The target is the small ribosomal subunit protein bS20 from Cyanobacteriota, which binds ribosomal RNA. The site is a mostly helical surface, rich in lysine and arginine, and the binder is a 120-residue nanobody.

Target sequence: MANNNSAKKRIQIAERNRIQNRTYKSAMRTLMKRCFEACGAYSEKPSEDAKKDIQNSMNDAFSKIDKAVKTGVLHRNTGANQKSRLTSVVKKTIEPVVK

Starting nanobody: DVQLVESGGGLVQAGGSLRLSCAASGFTFDNDVQAWGRQAPGKGREWVSGILEDYGTIAYASSVKGRFTISRDNAKNTLYLQMNNLKPEDTALYYCARFVMNGPDQPLYWGQGTQVTVSS

Computed backbone of the complex, before any changes:
Amino acid sequence: MANNNSAKKRIQIAERNRIQNRTYKSAMRTLMKRCFEACGAYSEKPSEDAKKDIQNSMNDAFSKIDKAVKTGVLHRNTGANQKSRLTSVVKKTIEPVVK
Amino acid sequence: DVQLVESGGGLVQAGGSLRLSCAASGFTFDNDVQAWGRQAPGKGREWVSGILEDYGTIAYASSVKGRFTISRDNAKNTLYLQMNNLKPEDTALYYCARFVMNGPDQPLYWGQGTQVTVSS
């Protein structure tokens, strides 16, 4: 085993990261689900109010992603991927291809 | 120095409610993680709920979702856990934790804990 002080520090860091990651992961799933549900509602009954709900939920998710990247909870590449995923769903919902 | 003091534990019958408090002092951080954990006899620590950051990013363990509510009062520097519909398996020492989210050398502080005992 490595020396006890180094092992104790690694255990503390791992526990802190586990708590942080569990909390972030669960909360982000909720925010992304909310945005997806708003997109579904718009698709069933398009309206300006439903569109505002999509924009608000996407902005909330983006704000949380940006904060998580700034604070080091989330790697910037992961944040960019999550934003891209949200943007793709929103665009497909609001701005379907016109032929 | 950061100090965390839990209170509000006790003996309660199944189906009952308790509200836990965690008073913090000596804290000057931004970007906090605040969390509740619990440890039942003979078991390891279990994460229960947490708040990540100023915007109320909140999460719960699946075993308590819908029954427990985490909140905080920044003016009182106090974290709360409202526990409803308590079950015998919720019996544990409940403790709060607080640390700065960025800064990998920041220690994880735990309070001494408050005992919650749920009788059948």

All structures and binding outcomes here come from computation, and none has been measured. Residues are numbered sequentially along each chain, without an antibody numbering scheme. Each trial is made from the best design so far and compared with it.

## Trial 1: Positions 35 and 104

Q: What happens when the binder takes A35V in CDR1 and P104I in CDR3?

A: Predicted binding is improved, and both swaps are kept. The starting nanobody cannot be placed reliably on the target, whereas in this variant V35 rests against target I19 and I104 grazes target R16. The added hydrophobic surface may help, but neither swap can be credited alone.

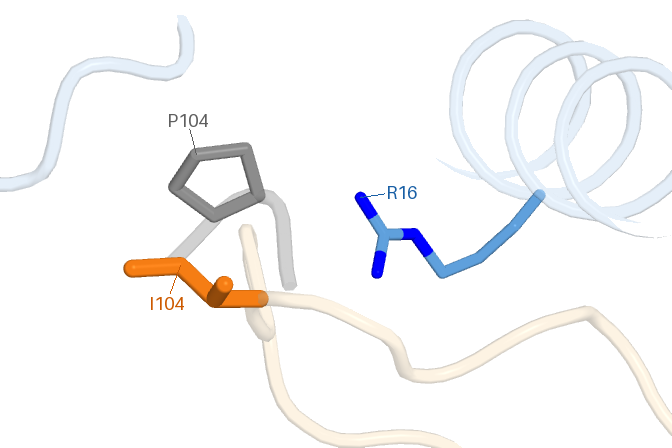
P104I near target R16, with the old side chain in gray, the new one in orange and the target in blue. The close-ups each come from a single predicted structure, whose polar contacts are dashed; the text follows the consensus of the predictions, so the two can differ.

## Trial 2: Position 57

Q: Does T57V, which exchanges a hydroxyl for a methyl in CDR2, matter?

A: Predicted binding is essentially unchanged, so T57 stays. Threonine lies against target A27, and valine reaches target K64 as well, without a clear benefit.

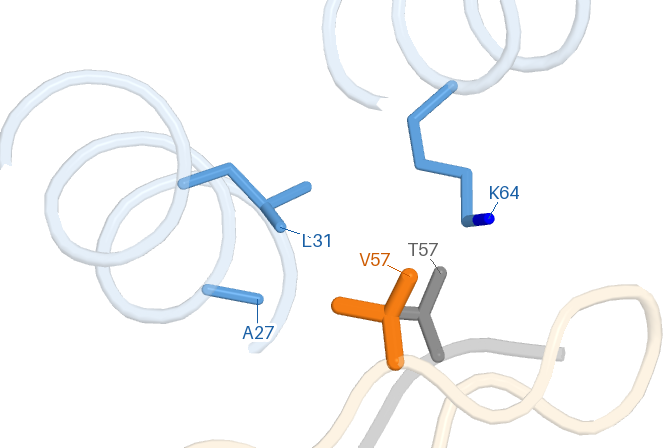
T57V with target A27, L31 and K64.

## Trial 3: Positions 52 and 101

Q: How does L52V in CDR2 fare alongside M101Q in CDR3?

A: The pair comes out behind in the prediction and is dropped. Binder L52 sits against target T23 and Y24, but the shorter valine holds only T23. Binder position 101 makes glancing contacts either way, including with target Q20 and T71. Lost packing against the tyrosine is a plausible cost, though the swaps are not tested separately.

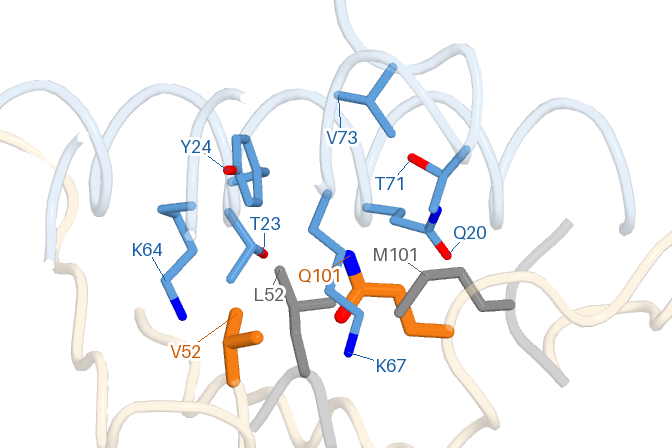
L52V and M101Q among target residues including Q20, T23, Y24 and T71.

## Trial 4: Position 107

Q: What does P107Y do in CDR3?

A: It is predicted to weaken binding greatly, and the proline stays. P107 nestles against target K9 and Q12, while the tyrosine variant has no dependable placement. Proline may hold the loop in shape, or the space may be too small for an aromatic ring.

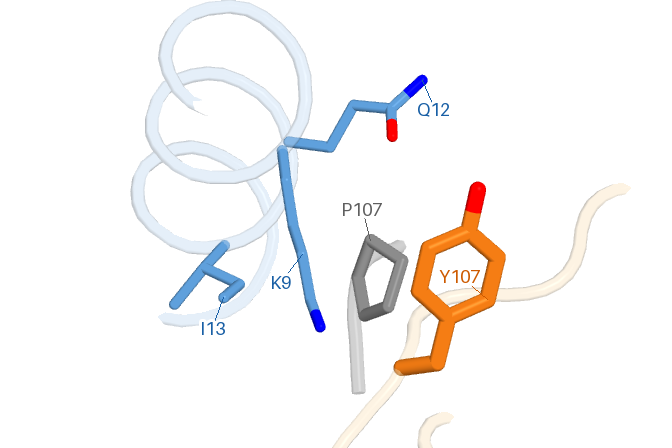
P107Y laid onto the earlier design's pose, beside target K9, Q12 and I13.

## Trial 5: Position 103

Q: What follows from adding a side chain to CDR3 with G103V?

A: The prediction is about level, and the swap is left out. Both residues hydrogen-bond to target R16 through the backbone, which needs no particular side chain. Binder Y60 loses its backbone hydrogen bond to target S26, with no evident net cost.

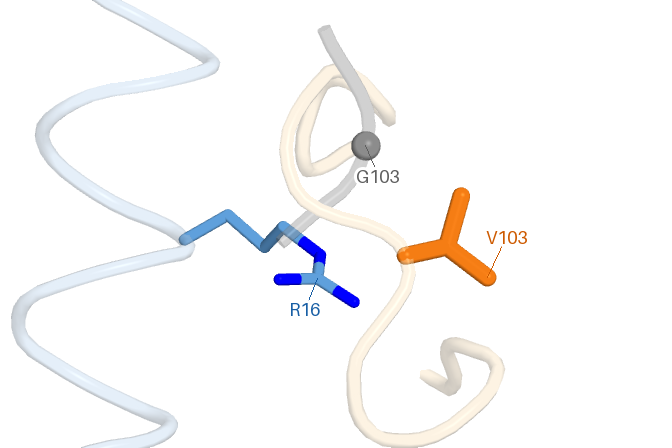
G103V beside target R16.

## Trial 6: Position 99

Q: How does the binder respond to F99H, one ring for another in CDR3?

A: The swap is strongly disfavored by the calculation and is discarded. F99 lies across target R16, I19 and Q20, but with histidine the complex becomes uncertain. A polar ring may be a poor match for isoleucine and the hydrocarbon stems of arginine and glutamine.

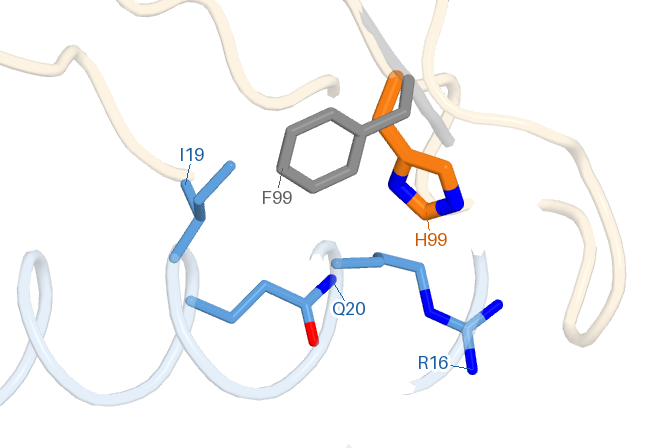
F99H with target R16, I19 and Q20.

## Trial 7: Position 55

Q: And Y55I, which makes an aromatic CDR2 residue aliphatic?

A: It comes out ahead in the prediction and is carried forward. Tyrosine only brushes target K64 and K67, whereas isoleucine settles among target Y24, K64, K67 and A68. Lysine has a long nonpolar stem beneath its charged tip, which probably suits a compact hydrophobic partner. Binder D54 also gains contact with target T71, and binder Y109 with target Q12.

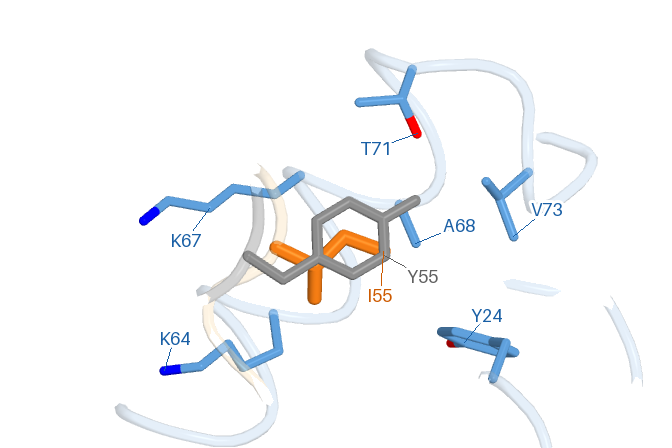
Y55I among target residues including Y24, K64, K67 and A68.

## Trial 8: Position 99

Q: What is the effect of F99V, a smaller but still hydrophobic residue?

A: Predicted binding is sharply reduced, so F99 remains. Valine keeps target R16 and Q20 but gives up I19. Elsewhere, binder N102 loses its hydrogen bonding to target Q20, and binder A59 parts from target T23. New contacts, from binder V33 to target T23 and binder V100 to target R16, apparently fail to compensate.

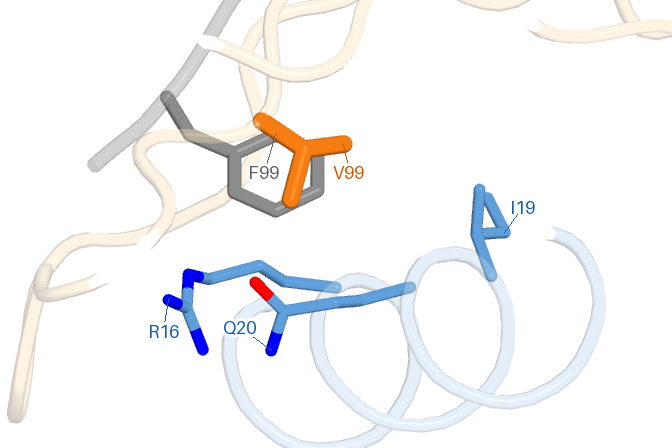
F99V with target R16, I19 and Q20.

## Trial 9: Position 57

Q: With I55 now in the binder, what does T57V do?

A: This time it is predicted to strengthen binding, and it is kept. Threonine and valine both meet target A27 and K64, so the contacts do not explain the gain. Since only Y55I separates this trial from trial 2, the nearby isoleucine may create a setting that rewards a fully nonpolar neighbor.

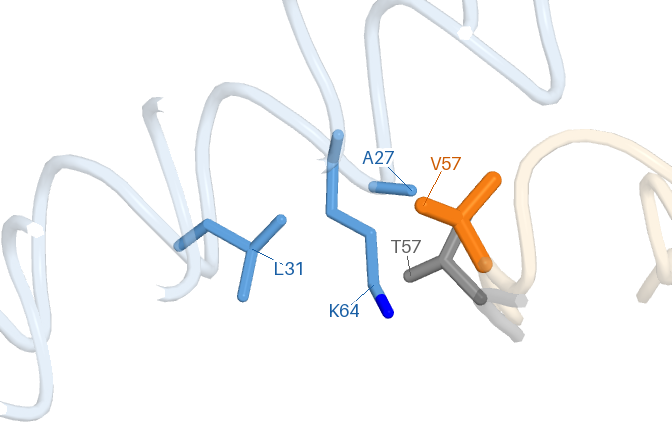
T57V beside target A27, L31 and K64.

## Trial 10: Positions 33 and 35

Q: What comes of combining V33N and V35W in CDR1?

A: The calculation disfavors the pair, and neither is kept. Binder position 33 still skims target Q20, and position 35 still meets target I19. Binder L52 gains contact with target Q20, but hydrogen bonds vanish from binder N102 to target Q20 and from binder Q106 to target R16. Either swap might be displacing CDR3.

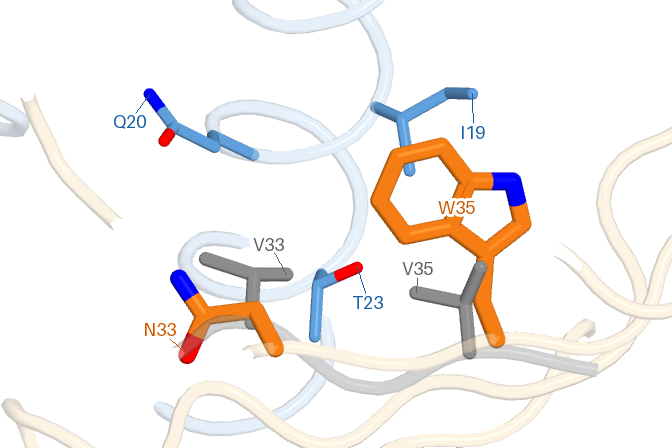
V33N and V35W with target I19, Q20 and T23.

## Trial 11: Position 99

Q: How does F99V fare now that the binder carries V57?

A: It again falls far behind in the prediction and is set aside. Of phenylalanine's target partners, R16, I19 and Q20, valine retains only R16. Binder M101 also leaves target T71, and binder N102 stops hydrogen-bonding to target Q20, suggesting a wider shift in the loop.

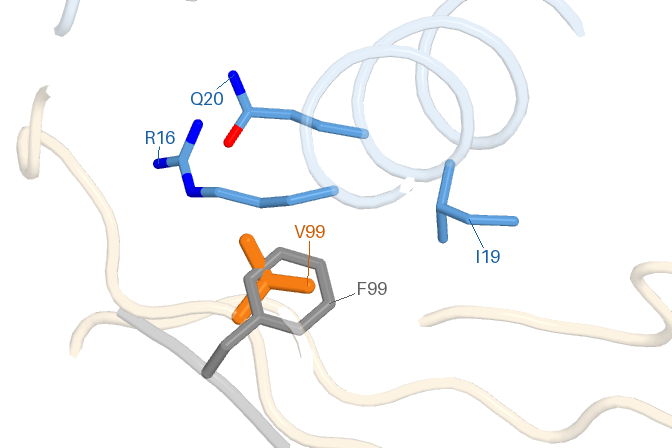
F99V beside target R16, I19 and Q20.

## Trial 12: Position 104

Q: What if I104P restores the starting proline in CDR3?

A: Predicted binding is about the same, and I104 stays. Isoleucine lightly touches target R16, and proline just reaches target I13 and R16. This indifference hints that A35V mattered more in trial 1, although the binder has changed since.

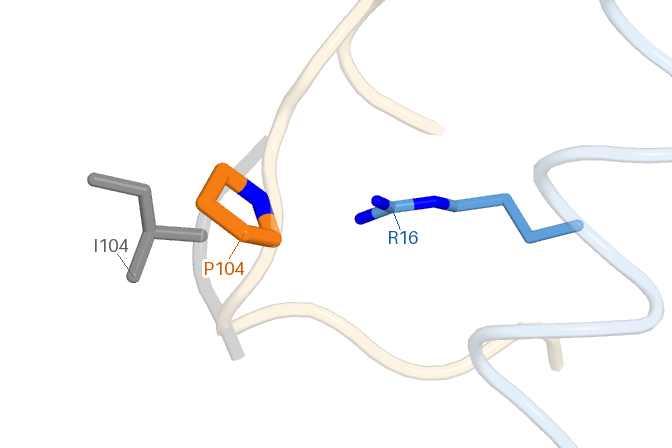
I104P near target R16.

## Trial 13: Positions 35 and 99

Q: What happens when V35A accompanies F99V?

A: The pair is favored by the calculation, giving a new best design so far. Binder A35 has only a faint contact with target I19, where V35 sat firmly, and V99 again holds only target R16. Binder V33 and L52 gain target Q20, and binder D105 gains target I13. Meanwhile binder M101 leaves target T71 and V73, and binder N102 loses its backbone hydrogen bond to target Q20.

Only V35A distinguishes this variant from that of trial 11, so the effect of valine at 99 depends on position 35. Shrinking both side chains may let the binder seat itself differently against the helix.

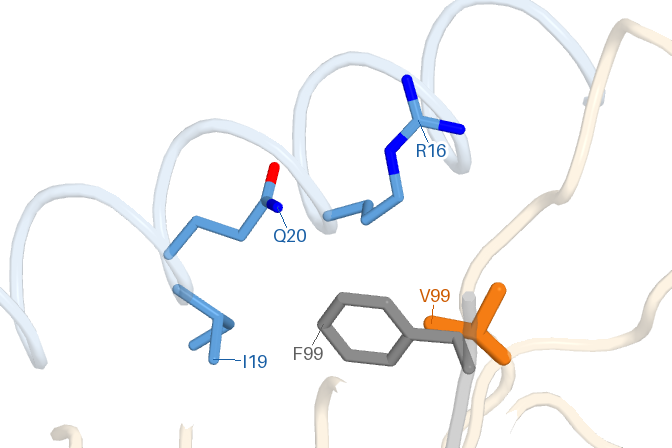
F99V with target R16, I19 and Q20.

## Trial 14: Position 33

Q: How much difference does one more carbon make in CDR1, with V33I?

A: Predicted binding is greatly reduced, and V33 stays. Isoleucine keeps valine's contact with target Q20 and adds R16, but binder D105 loses its packing against target K9 and its backbone hydrogen bond to target R16. The extra bulk may nudge that arginine away from CDR3.

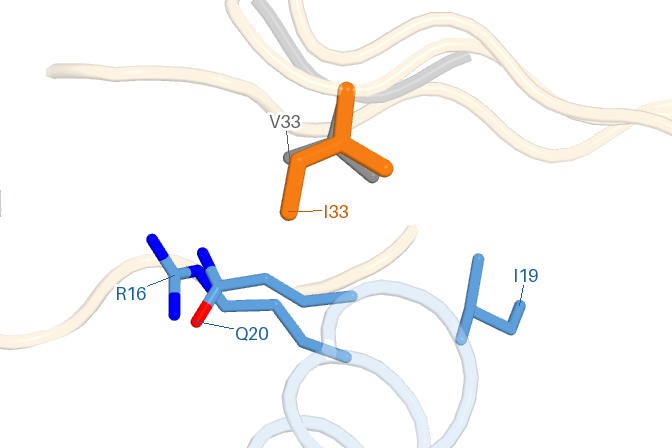
V33I with target R16, I19 and Q20.

## Trial 15: Positions 57 and 105

Q: What do V57W in CDR2 and D105V in CDR3 do together?

A: They are predicted to weaken binding severely, and both are dropped. Beforehand, binder V57 fits against target A27 and K64. Binder D105 lies against target K9 and I13, with a salt bridge to K9 and a backbone hydrogen bond to target R16. Afterward, no trustworthy arrangement emerges. Crowding by tryptophan, loss of the negative charge, or both could be responsible.

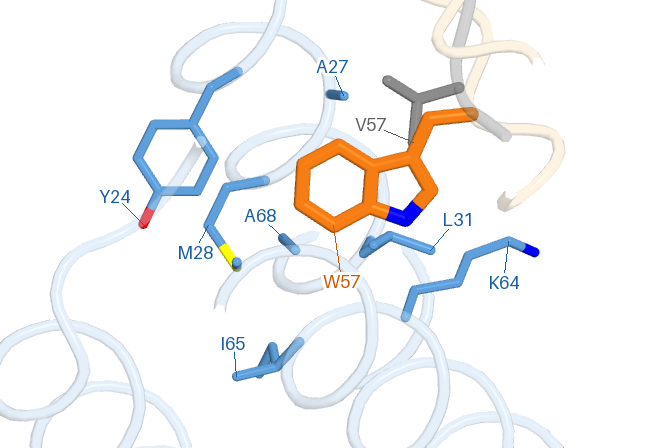
V57W among target residues including A27, L31 and K64.

## Trial 16: Positions 59 and 108

Q: Where does A59G in CDR2, paired with L108W in CDR3, leave the design?

A: It comes out behind in the prediction, and the swaps are not kept. Binder A59 sits snugly against target T23, S26 and A27, which glycine hardly reaches. Tryptophan covers target E15, R16 and I19 as leucine does, but plain packing replaces the backbone-to-backbone hydrogen bond with target Q12. Binder D105 also loses packing with target K9 and I13 and its backbone hydrogen bond to target R16. The cost cannot be assigned to either swap alone.

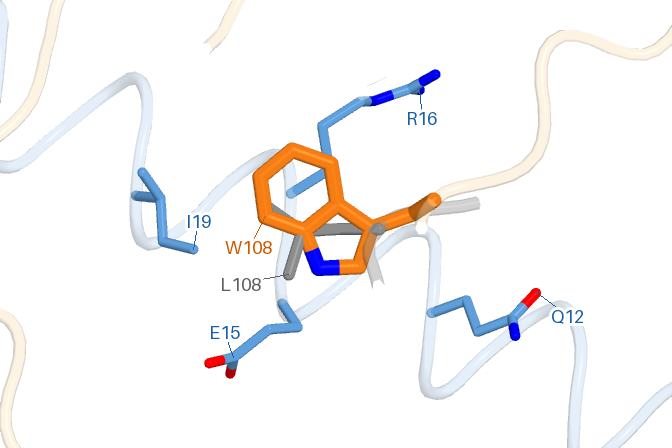
L108W with target Q12, E15, R16 and I19.

## What the target wants

The best design overall comes from trial 13. It differs from the start by Y55I, T57V, F99V and P104I, comes out far ahead of it in the prediction, and has a confidently modelled interface.

Final nanobody: DVQLVESGGGLVQAGGSLRLSCAASGFTFDNDVQAWGRQAPGKGREWVSGILEDIGVIAYASSVKGRFTISRDNAKNTLYLQMNNLKPEDTALYYCARVVMNGIDQPLYWGQGTQVTVSS

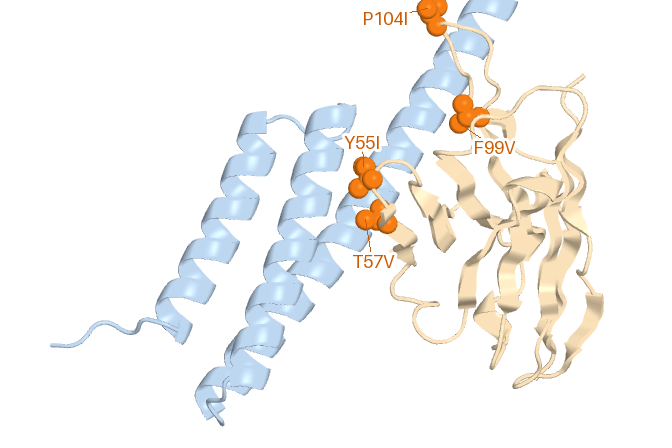
The whole final complex, with the target in pale blue, the binder in pale orange and side chains that differ from the start as orange spheres.

In CDR2, the predictions favor aliphatic side chains: L52 against target Q20, T23 and Y24, I55 and V57 around target K64, and A59 against target T23, S26 and A27. In CDR3, they favor acidic D105 beside target K9, proline at 107 against target Q12, and leucine at 108 across target E15, R16 and I19. The modelled interface also uses the binder's framework, with W47 and W110 meeting target I19 and hydrogen-bonding to target T23 and E15, respectively.

Binder positions 35 and 99 are best chosen together: the calculation prefers A35 with V99, then V35 with F99, and strongly disfavors V35 with valine or histidine at 99. It also argues against isoleucine at 33 and tyrosine at 107. Tryptophan at 35, 57 or 108 deserves caution, although each appears only in a disfavored pair. Binder positions 103 and 104 tolerate the alternatives tried with little predicted effect.